Researcher: The binder covers a surface of strands and adjoining loops on the UPF0125 protein I596_2553 from Rhodanobacteraceae. It is a nanobody, numbered sequentially along the chain rather than by an antibody scheme.

Target: MAEPSIRVEIAYADAAHQFLAEHRFAAGTTLAQALEASEVDRICRITWRTLAVGVWSRQAAPDTVLADGDRIEIYRPLKADPKDARRRRAAKGKPPRQP

Starting nanobody: QVQLVESGGGLVQAGDSLRLSCAASGRTDGIELMGWFRQAPGKERERVASIRLREGRTDYADSVKGRFTISRDNAKRTLYLQMNTLKPEDTAVYYCAAGDLFGLDYWGQGTQVTVSS

The predicted pose of the binder on its target:
């Protein structure tokens, strides 16, 4: 039996790709480590570090330590309707904005 | 689009049970993922439980496993959270959320649960 492990889901979608994968990682794994291991950048041809990311719709830093059952969401900004598209993708990972 | 309204919160004592409800209205045909989240004062919001509507798969935070149960009544478009054996650390505002498999777009206003010792 390996070290205590956590289940982490990684979700990303755009017009060309739908990436939804579950991985097991060691306890203590960070968001950045999980995204690097998933190969999401290569598979979806993105650079996740330039995108908004979150855990269960709360924006998260790359050094965030993950917990069992966490779900990492990678968002892209869209410009077709900046208010609507940006809200859908970026707001999913952000808390309510400050005034 | 979709409105979510939570109810069922309140003040209870440790060991008690509560059942939260989340009524969904509007255009719900694209909803594939729903969940309950909570935020205690001074803490970050955390996932309590989630359910994937097509396959019925449920997942829980370790702190609530065995005590909380998420379920859905498709006919009433209502999501439930049965909370048994409540503890003071379960005190929080509880939020219902819904969206597709790539993100939760819709959030309710929250319902307060307070558990006293």
């Amino acid at each position: 039996m390996a070290e205590p492990s956590i289940r982490v889901e990684i979700a990303y979608a755009d017009a060309a790709h739908q990436f939804l994968a579950e991985h097991r990682f060691a306890a203590g794994t960070t968001l950045a480590q999980a995204l690097e291991a998933s190969e999401v950048d290569r598979i979806c041809r993105i650079t996740w570090r330039t995108l908004a990311v979150g855990v269960w719709s709360r924006q998260a830093a790359p050094d965030t330590v993950l917990a069992d059952g966490d779900r990492i969401e990678i968002y892209r900004p869209l410009k077709a309707d900046p208010k609507d598209a940006r809200r859908r993708r970026a707001a999913k990972g952000k808390p309510p904005r400050q005034p | 689009q979709v409105q979510l309204v939570e109810s069922g919160g309140g003040l209870v004592q440790a060991g008690d049970s509560l059942r939260l409800s989340c009524a969904a209205s509007g255009r719900t045909d694209g909803i594939e993922l729903m969940g309950w989240f909570r935020q205690a004062p001074g803490k970050e919001r955390e996932r309590v439980a989630s359910i994937r509507l097509r396959e019925g798969r449920t997942d829980y935070a370790d702190s609530v496993k065995g005590r909380f149960t998420i379920s859905r009544d498709n006919a009433k478009r209502t999501l439930y959270l049965q909370m048994n054996t409540l503890k003071p650390e379960d005190t929080a505002v509880y939020y219902c959320a819904a969206g597709d498999l790539f993100g939760l777009d819709y959030w309710g206003q929250g319902t307060q649960v307070t558990v006293s010792s």

Modeller: All the structures and outcomes here are computed, not measured. The nanobody's framework lies against the target loop carrying Trp56, Ser57 and Arg58. Its CDR3 reaches the target strands around Ala13, Leu20 and Arg71, while CDR2 meets acidic target residues. Each variant is built on the running best and compared with it.

Researcher: How is predicted binding affected by F102K with G103Q?

Modeller: Very negatively. In CDR3, Phe102 packs against the target's Tyr12, Ala13 and Gln18, while Gly103 only grazes its Arg71 and Glu73. The variant has no reliable pose. Trading a ring for a charge may spoil that packing, but the substitutions can't be judged separately here.

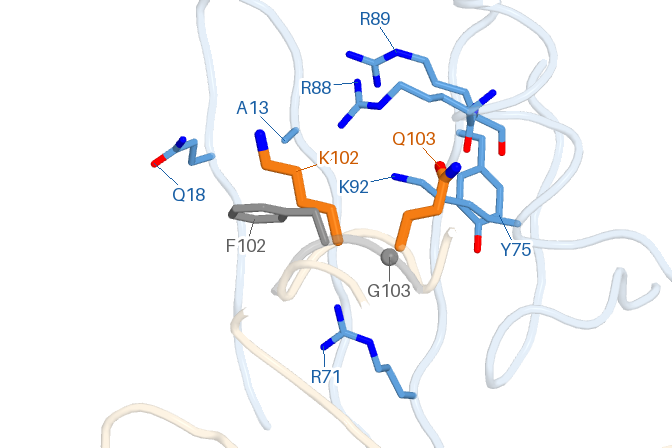
F102K and G103Q laid onto the earlier pose, with old side chains gray, new ones orange and target residues, including Ala13, Gln18 and Arg71, blue. These views use one predicted model apiece and draw its polar contacts as dashes; only those that persist from model to model count as bonds in the text.

Researcher: Do D100M and L101N compromise predicted binding relative to the running best?

Modeller: Yes, severely. CDR3's Asp100 only brushes the target's Arg71, whereas Leu101 rests on target Leu20 and hydrogen-bonds to Arg71 through its backbone. No dependable pose remains. Polar asparagine is probably a poor partner for leucine, though the methionine could contribute.

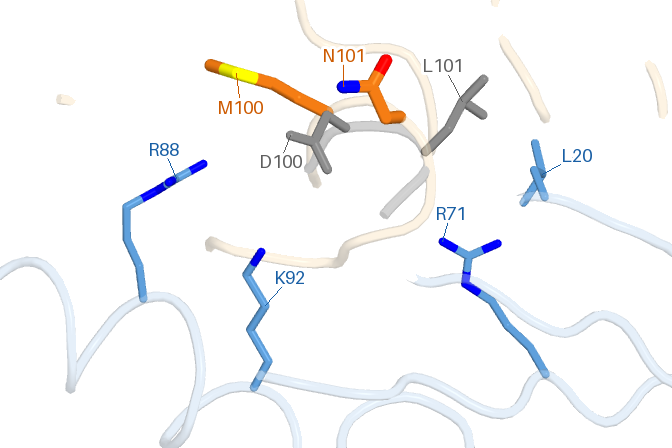
D100M and L101N laid onto the earlier pose near target Leu20 and Arg71.

Researcher: Is the L104S variant predicted to be the better binder?

Modeller: No, it's predicted far worse. Leu104 in CDR3 lies against the target's Trp56, and with serine the model finds no convincing pose. A small polar side chain presumably can't replace leucine's nonpolar contact with the indole ring.

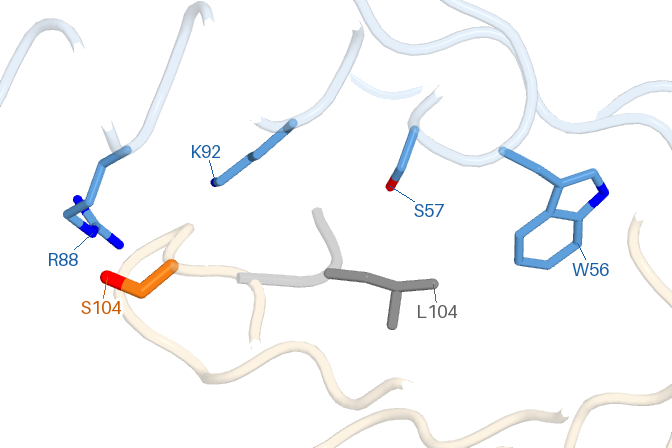
L104S laid onto the earlier pose beside target Trp56 and Ser57.

Researcher: If we swap in D59N and G103Q, does the modelled binder hold on any differently?

Modeller: Yes, it's predicted to hold on better. Asp59 in CDR2 has no steady contact, but Asn59 sits against the target's Gly69 and hydrogen-bonds to its backbone. Gln103 reaches target Tyr75, the pose shifts, and the binder's Phe102 gains a backbone hydrogen bond to target Arg71. Either substitution could be responsible, and both enter the running best. Since Gln103 is tolerated here, suspicion for the earlier loss falls on F102K.

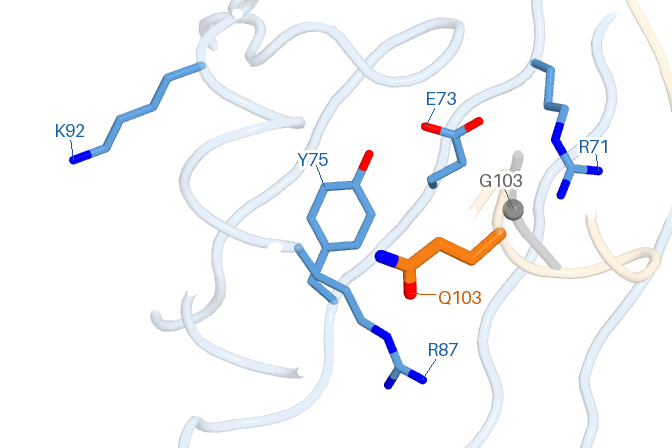
G103Q near target Arg71, Glu73 and Tyr75.

Researcher: What does F102Q do to predicted binding?

Modeller: It weakens it greatly. Glutamine keeps the backbone hydrogen bond to the target's Arg71 and the contact with Ala13, but loses Tyr12 and Gln18. That suggests the broad, nonpolar ring matters in itself.

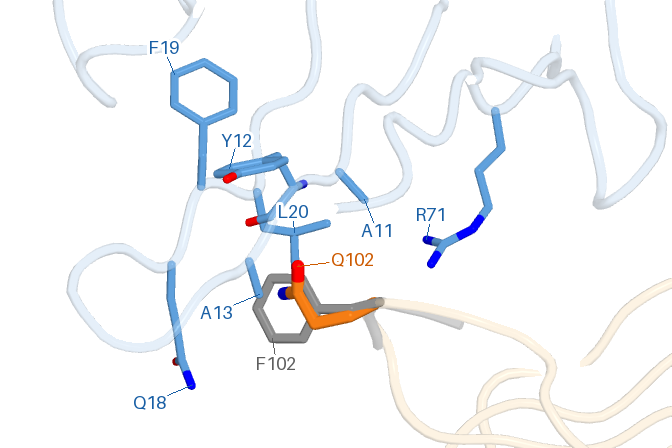
F102Q beside target Tyr12, Ala13, Gln18 and Arg71.

Researcher: Does R52K compromise predicted binding?

Modeller: No, it's an improvement. At this CDR2 position, arginine and lysine both form a salt bridge with the target's Glu9, so the contacts don't explain the gain. Lys52 joins the running best.

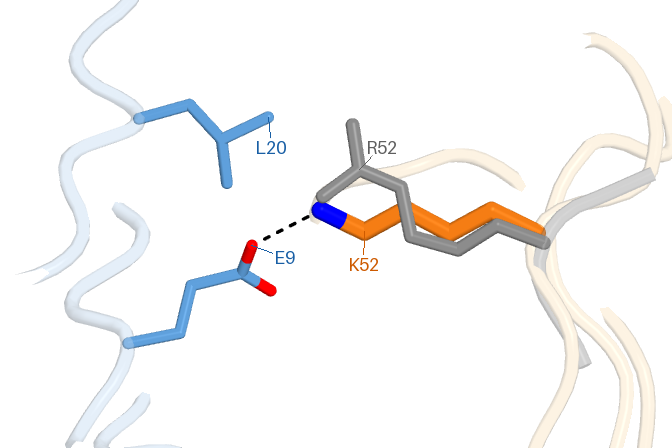
R52K near target Glu9 and Leu20.

Researcher: Is the variant with L33Q and N59L predicted to bind better?

Modeller: No, much worse. Leu33 in CDR1 packs against the target's Arg71, whereas glutamine only skims it and Trp56. Leu59 has no amide to continue the hydrogen bond to target Gly69, and the binder's Arg47 also loses its packing there. The binder's Phe102 picks up target Leu20, apparently too little to compensate. Either substitution could carry the cost.

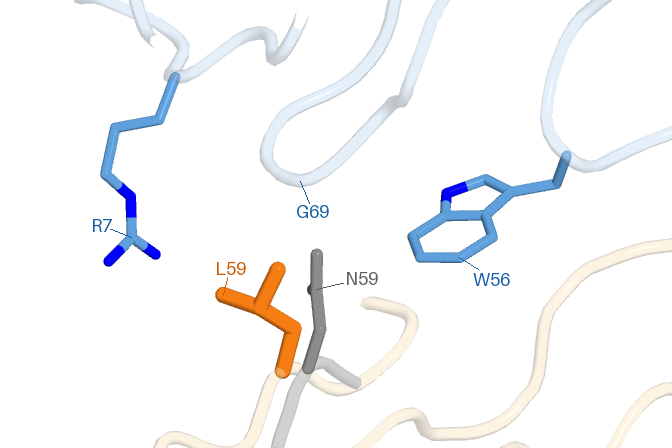
N59L near target Arg7, Trp56 and Gly69.

Researcher: With L101W and L104E, does the modelled grip change?

Modeller: Yes, it largely loses hold, with no trustworthy pose. These leucines cover the target's Leu20 and Trp56, respectively. Tryptophan may be too bulky and glutamate too polar for their places, but the pairing hides each one's share.

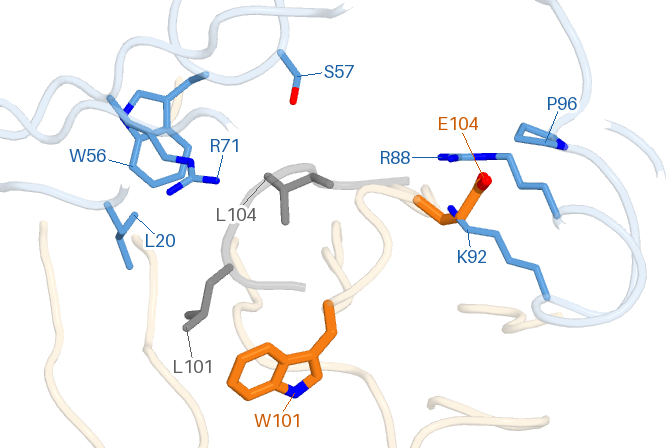
L101W and L104E laid onto the earlier pose near target Leu20, Trp56 and Arg71.

Researcher: How does L104S affect predicted binding on the current running best?

Modeller: Very negatively again. Without leucine against the target's Trp56, the pose is once more unresolved. The substitutions gained since don't appear to make that contact dispensable.

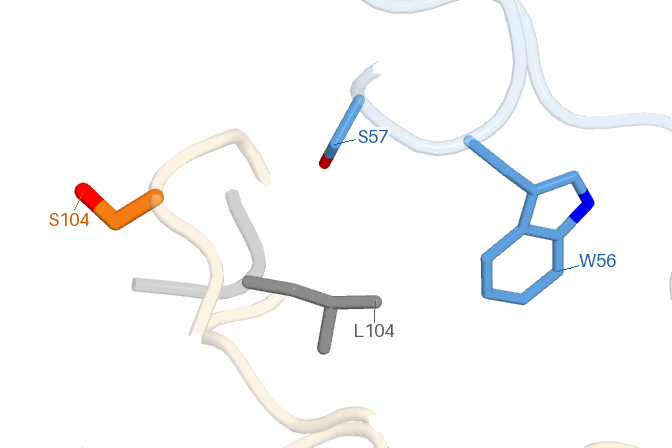
L104S beside target Trp56 and Ser57.

Researcher: Does L33N alone compromise predicted binding?

Modeller: Yes, badly. Asparagine hardly reaches the target's Arg71, and the binder's Asn59 loses its hydrogen bond to target Gly69. Leucine probably suits the nonpolar stretch of the arginine side chain and helps seat the neighbouring interface.

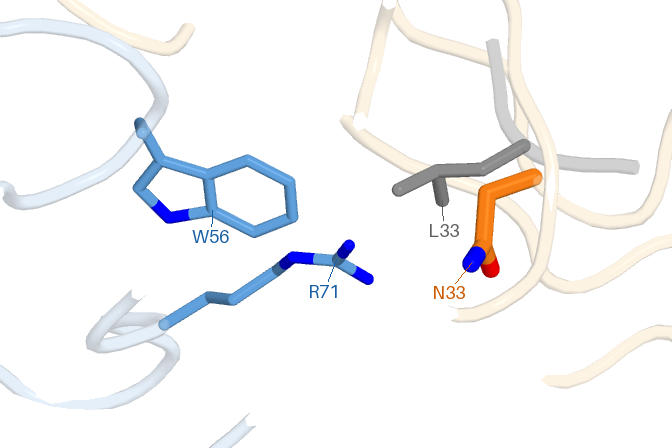
L33N near target Trp56 and Arg71.

Researcher: Is the variant with D105S and Y106D predicted to be better?

Modeller: No, it's predicted comparable. Neither CDR3 position touches the target consistently before or after, which probably explains the tolerance. The running best stays.

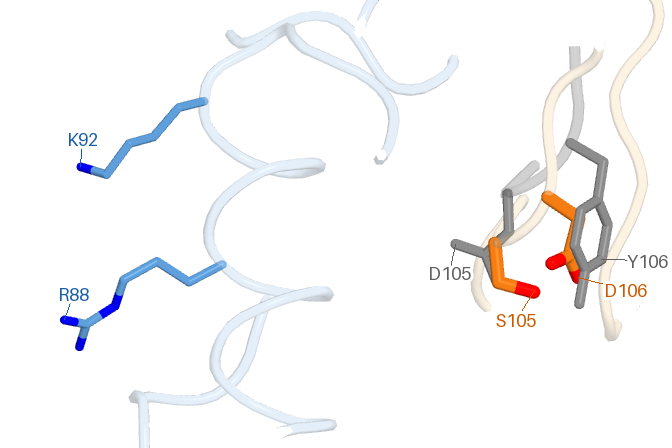
D105S and Y106D with target Arg88 and Lys92.

Researcher: If we swap in Q103R and D105E, does the modelled binder hold on differently?

Modeller: Not really. In the running best, Gln103 now only grazes the target's Arg71 and Tyr75. Arginine packs on Tyr75, and Glu105 brushes target Arg87 and Ala90, where aspartate had no steady contact. These additions bring no clear net gain, and neither is kept.

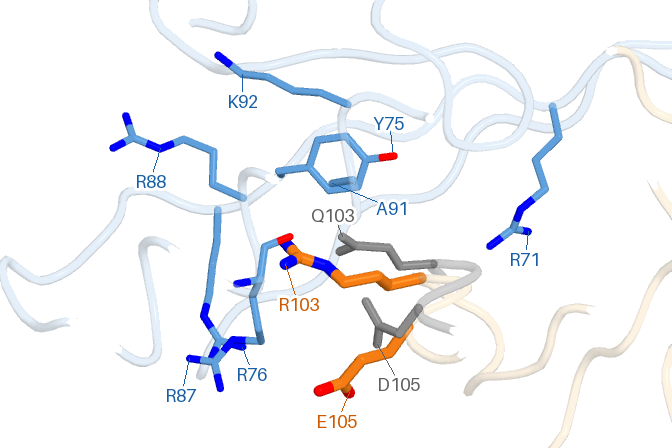
Q103R and D105E near target Arg71, Tyr75 and Arg87.

Researcher: How is predicted binding affected by F102L?

Modeller: Negatively. Leucine keeps the target's Gln18 and the backbone bond to Arg71, but exchanges Tyr12 and Ala13 for Leu20. The pose shifts, and the binder's Arg47 comes off target Gly69. Leucine costs less than glutamine did, suggesting that nonpolar character helps but the flat ring fits best.

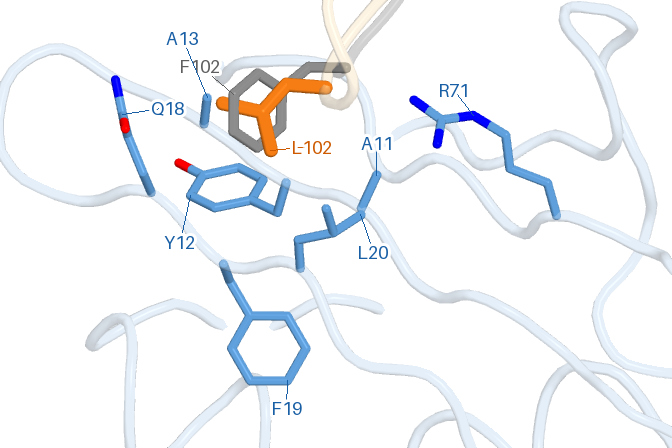
F102L among target Tyr12, Ala13, Gln18 and Leu20.

Researcher: Does Y106H compromise predicted binding?

Modeller: No, it matches the running best and isn't kept. Neither ring makes a lasting target contact, so there is seemingly little to gain or lose.

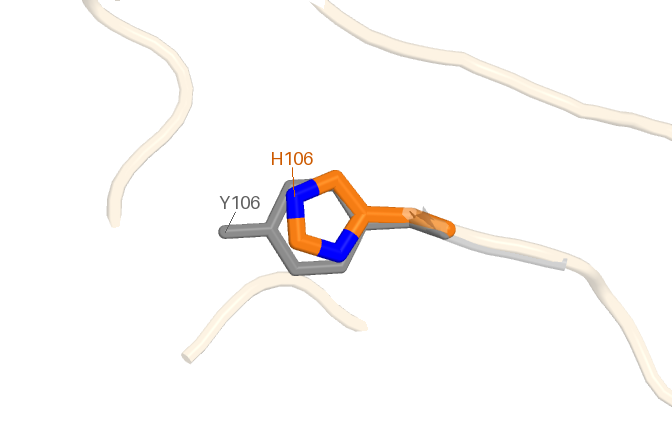
Y106H, with the old binder laid onto the new pose and no target residue close enough to draw.

Researcher: Is the R27L variant predicted to be the better binder?

Modeller: No, about the same. This CDR1 position has no steady target contact as arginine or leucine, so its charge appears unimportant. Arg27 stays.

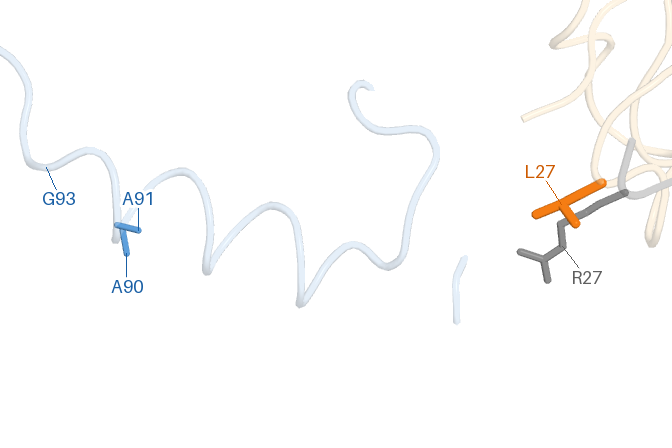
R27L with target Ala90, Ala91 and Gly93.

Researcher: With L33I and S50G, does the modelled binder hold on any differently?

Modeller: Yes, less well. Isoleucine gives up leucine's packing on the target's Arg71, only skimming it and Trp56. In CDR2, glycine removes Ser50's contact with that tryptophan, and the binder's Asn59 loses its bond to target Gly69. Isoleucine's different branching may matter, but so may the missing serine.

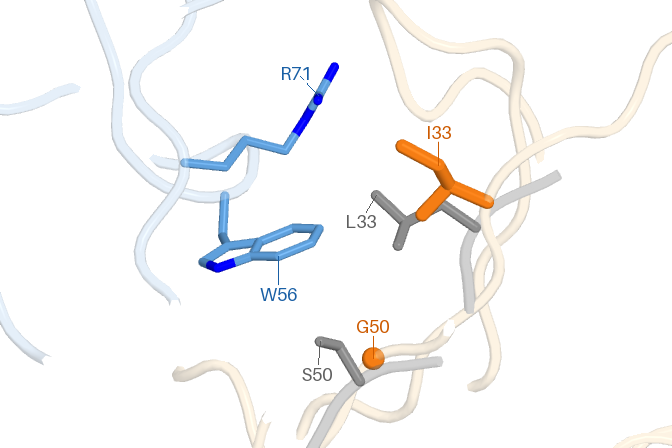
L33I and S50G near target Trp56 and Arg71.

Researcher: How does Q103Y affect predicted binding?

Modeller: Positively. Where glutamine touches lightly, tyrosine packs against the target's Glu73 and Tyr75 and hydrogen-bonds to the backbone of its Ala13 and Ile74, with a shift in pose. A rigid ring with a polar tip seems well suited to reaching those backbone groups. This variant becomes the running best.

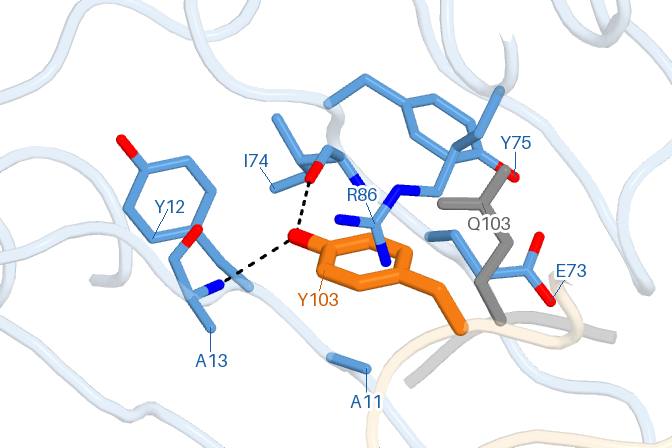
Q103Y among target Ala13, Glu73, Ile74 and Tyr75.

Researcher: Do L101E and D105W compromise predicted binding?

Modeller: Yes, heavily. Glu101 loses leucine's contacts with the target's Leu20 and Arg71, its backbone bonding to Gln18 instead. Asp105 only brushes target Arg86 and Pro96, while Trp105 packs on Trp56, Ser57 and Glu73 and hydrogen-bonds to the last.

The pose shifts, and the binder's Glu32 gains a salt bridge with target Arg71. However, framework Arg45 and Arg47 lose their backbone-mediated hydrogen bonds to target Ser57, Arg58 and Asp68. The new contacts apparently don't repay the disruption, which can't be pinned on one substitution.

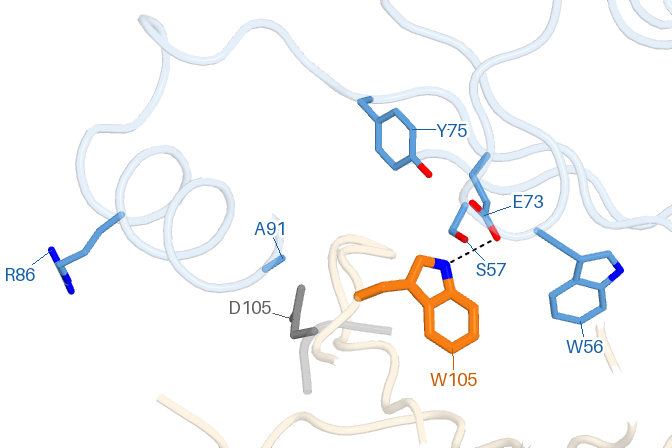
D105W near target Trp56, Ser57 and Glu73.

Researcher: Is the Y103F variant predicted to bind better?

Modeller: No, it's predicted worse. Phenylalanine still packs against the target's Glu73 and Tyr75, but the hydrogen bonds to Ala13 and Ile74 disappear. Only the hydroxyl differs, so it very likely contributes beyond the ring's packing.

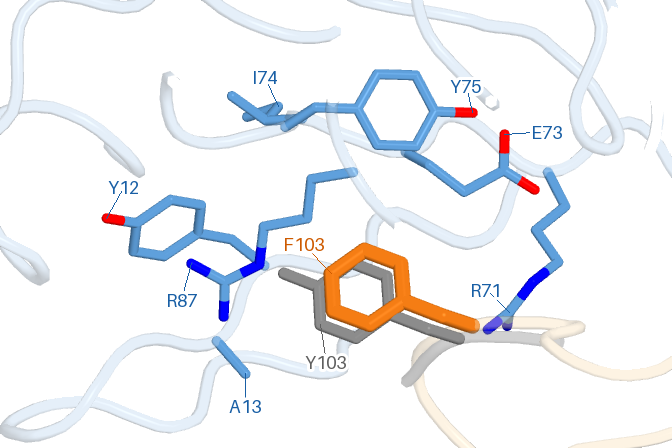
Y103F near target Ala13, Glu73, Ile74 and Tyr75.

Researcher: Which design comes out best overall?

Modeller: The one carrying R52K, D59N and G103Y, the last reached by way of glutamine. It is predicted to bind far better than the start, with a confidently modelled interface.

Its sequence: QVQLVESGGGLVQAGDSLRLSCAASGRTDGIELMGWFRQAPGKERERVASIKLREGRTNYADSVKGRFTISRDNAKRTLYLQMNTLKPEDTAVYYCAAGDLFYLDYWGQGTQVTVSS

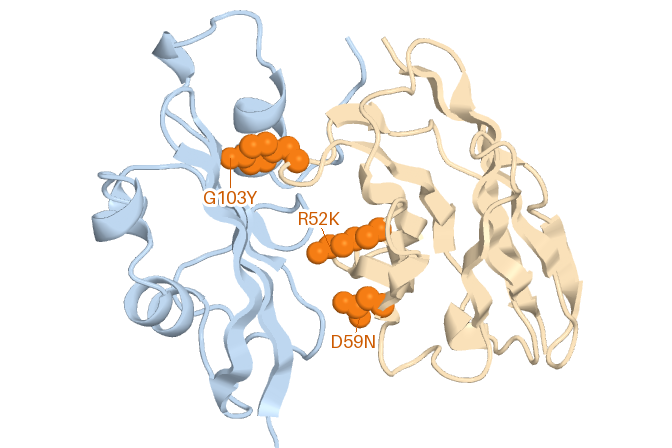
The whole final complex, with the target pale blue, the binder pale orange and side chains that differ from the start as orange spheres.

Researcher: So what does this target want from a binder?

Modeller: The predictions favor a largely nonpolar CDR3 stretch: Leu104 on the target's Trp56, Phe102 across its Tyr12, Ala13 and Gln18, and Tyr103 offering both a ring and a hydroxyl. Leu101 on target Leu20 also looks worth keeping, though it was only changed alongside other positions.

Around that, they favor Leu33 against target Arg71, lysine over arginine at binder position 52 opposite Glu9, and probably Asn59 at target Gly69. The framework adds untested support, with Phe37 and Arg47 on the target's Trp56, and Glu44 and Lys65 forming salt bridges with its Arg58 and Asp68.

They argue against polar replacements at binder positions 33, 102 and 104, against removing the Tyr103 hydroxyl, and against new contacts that cost the framework its hydrogen bonds. Binder positions 27 and 106, and modest changes at 105, appear to offer little either way.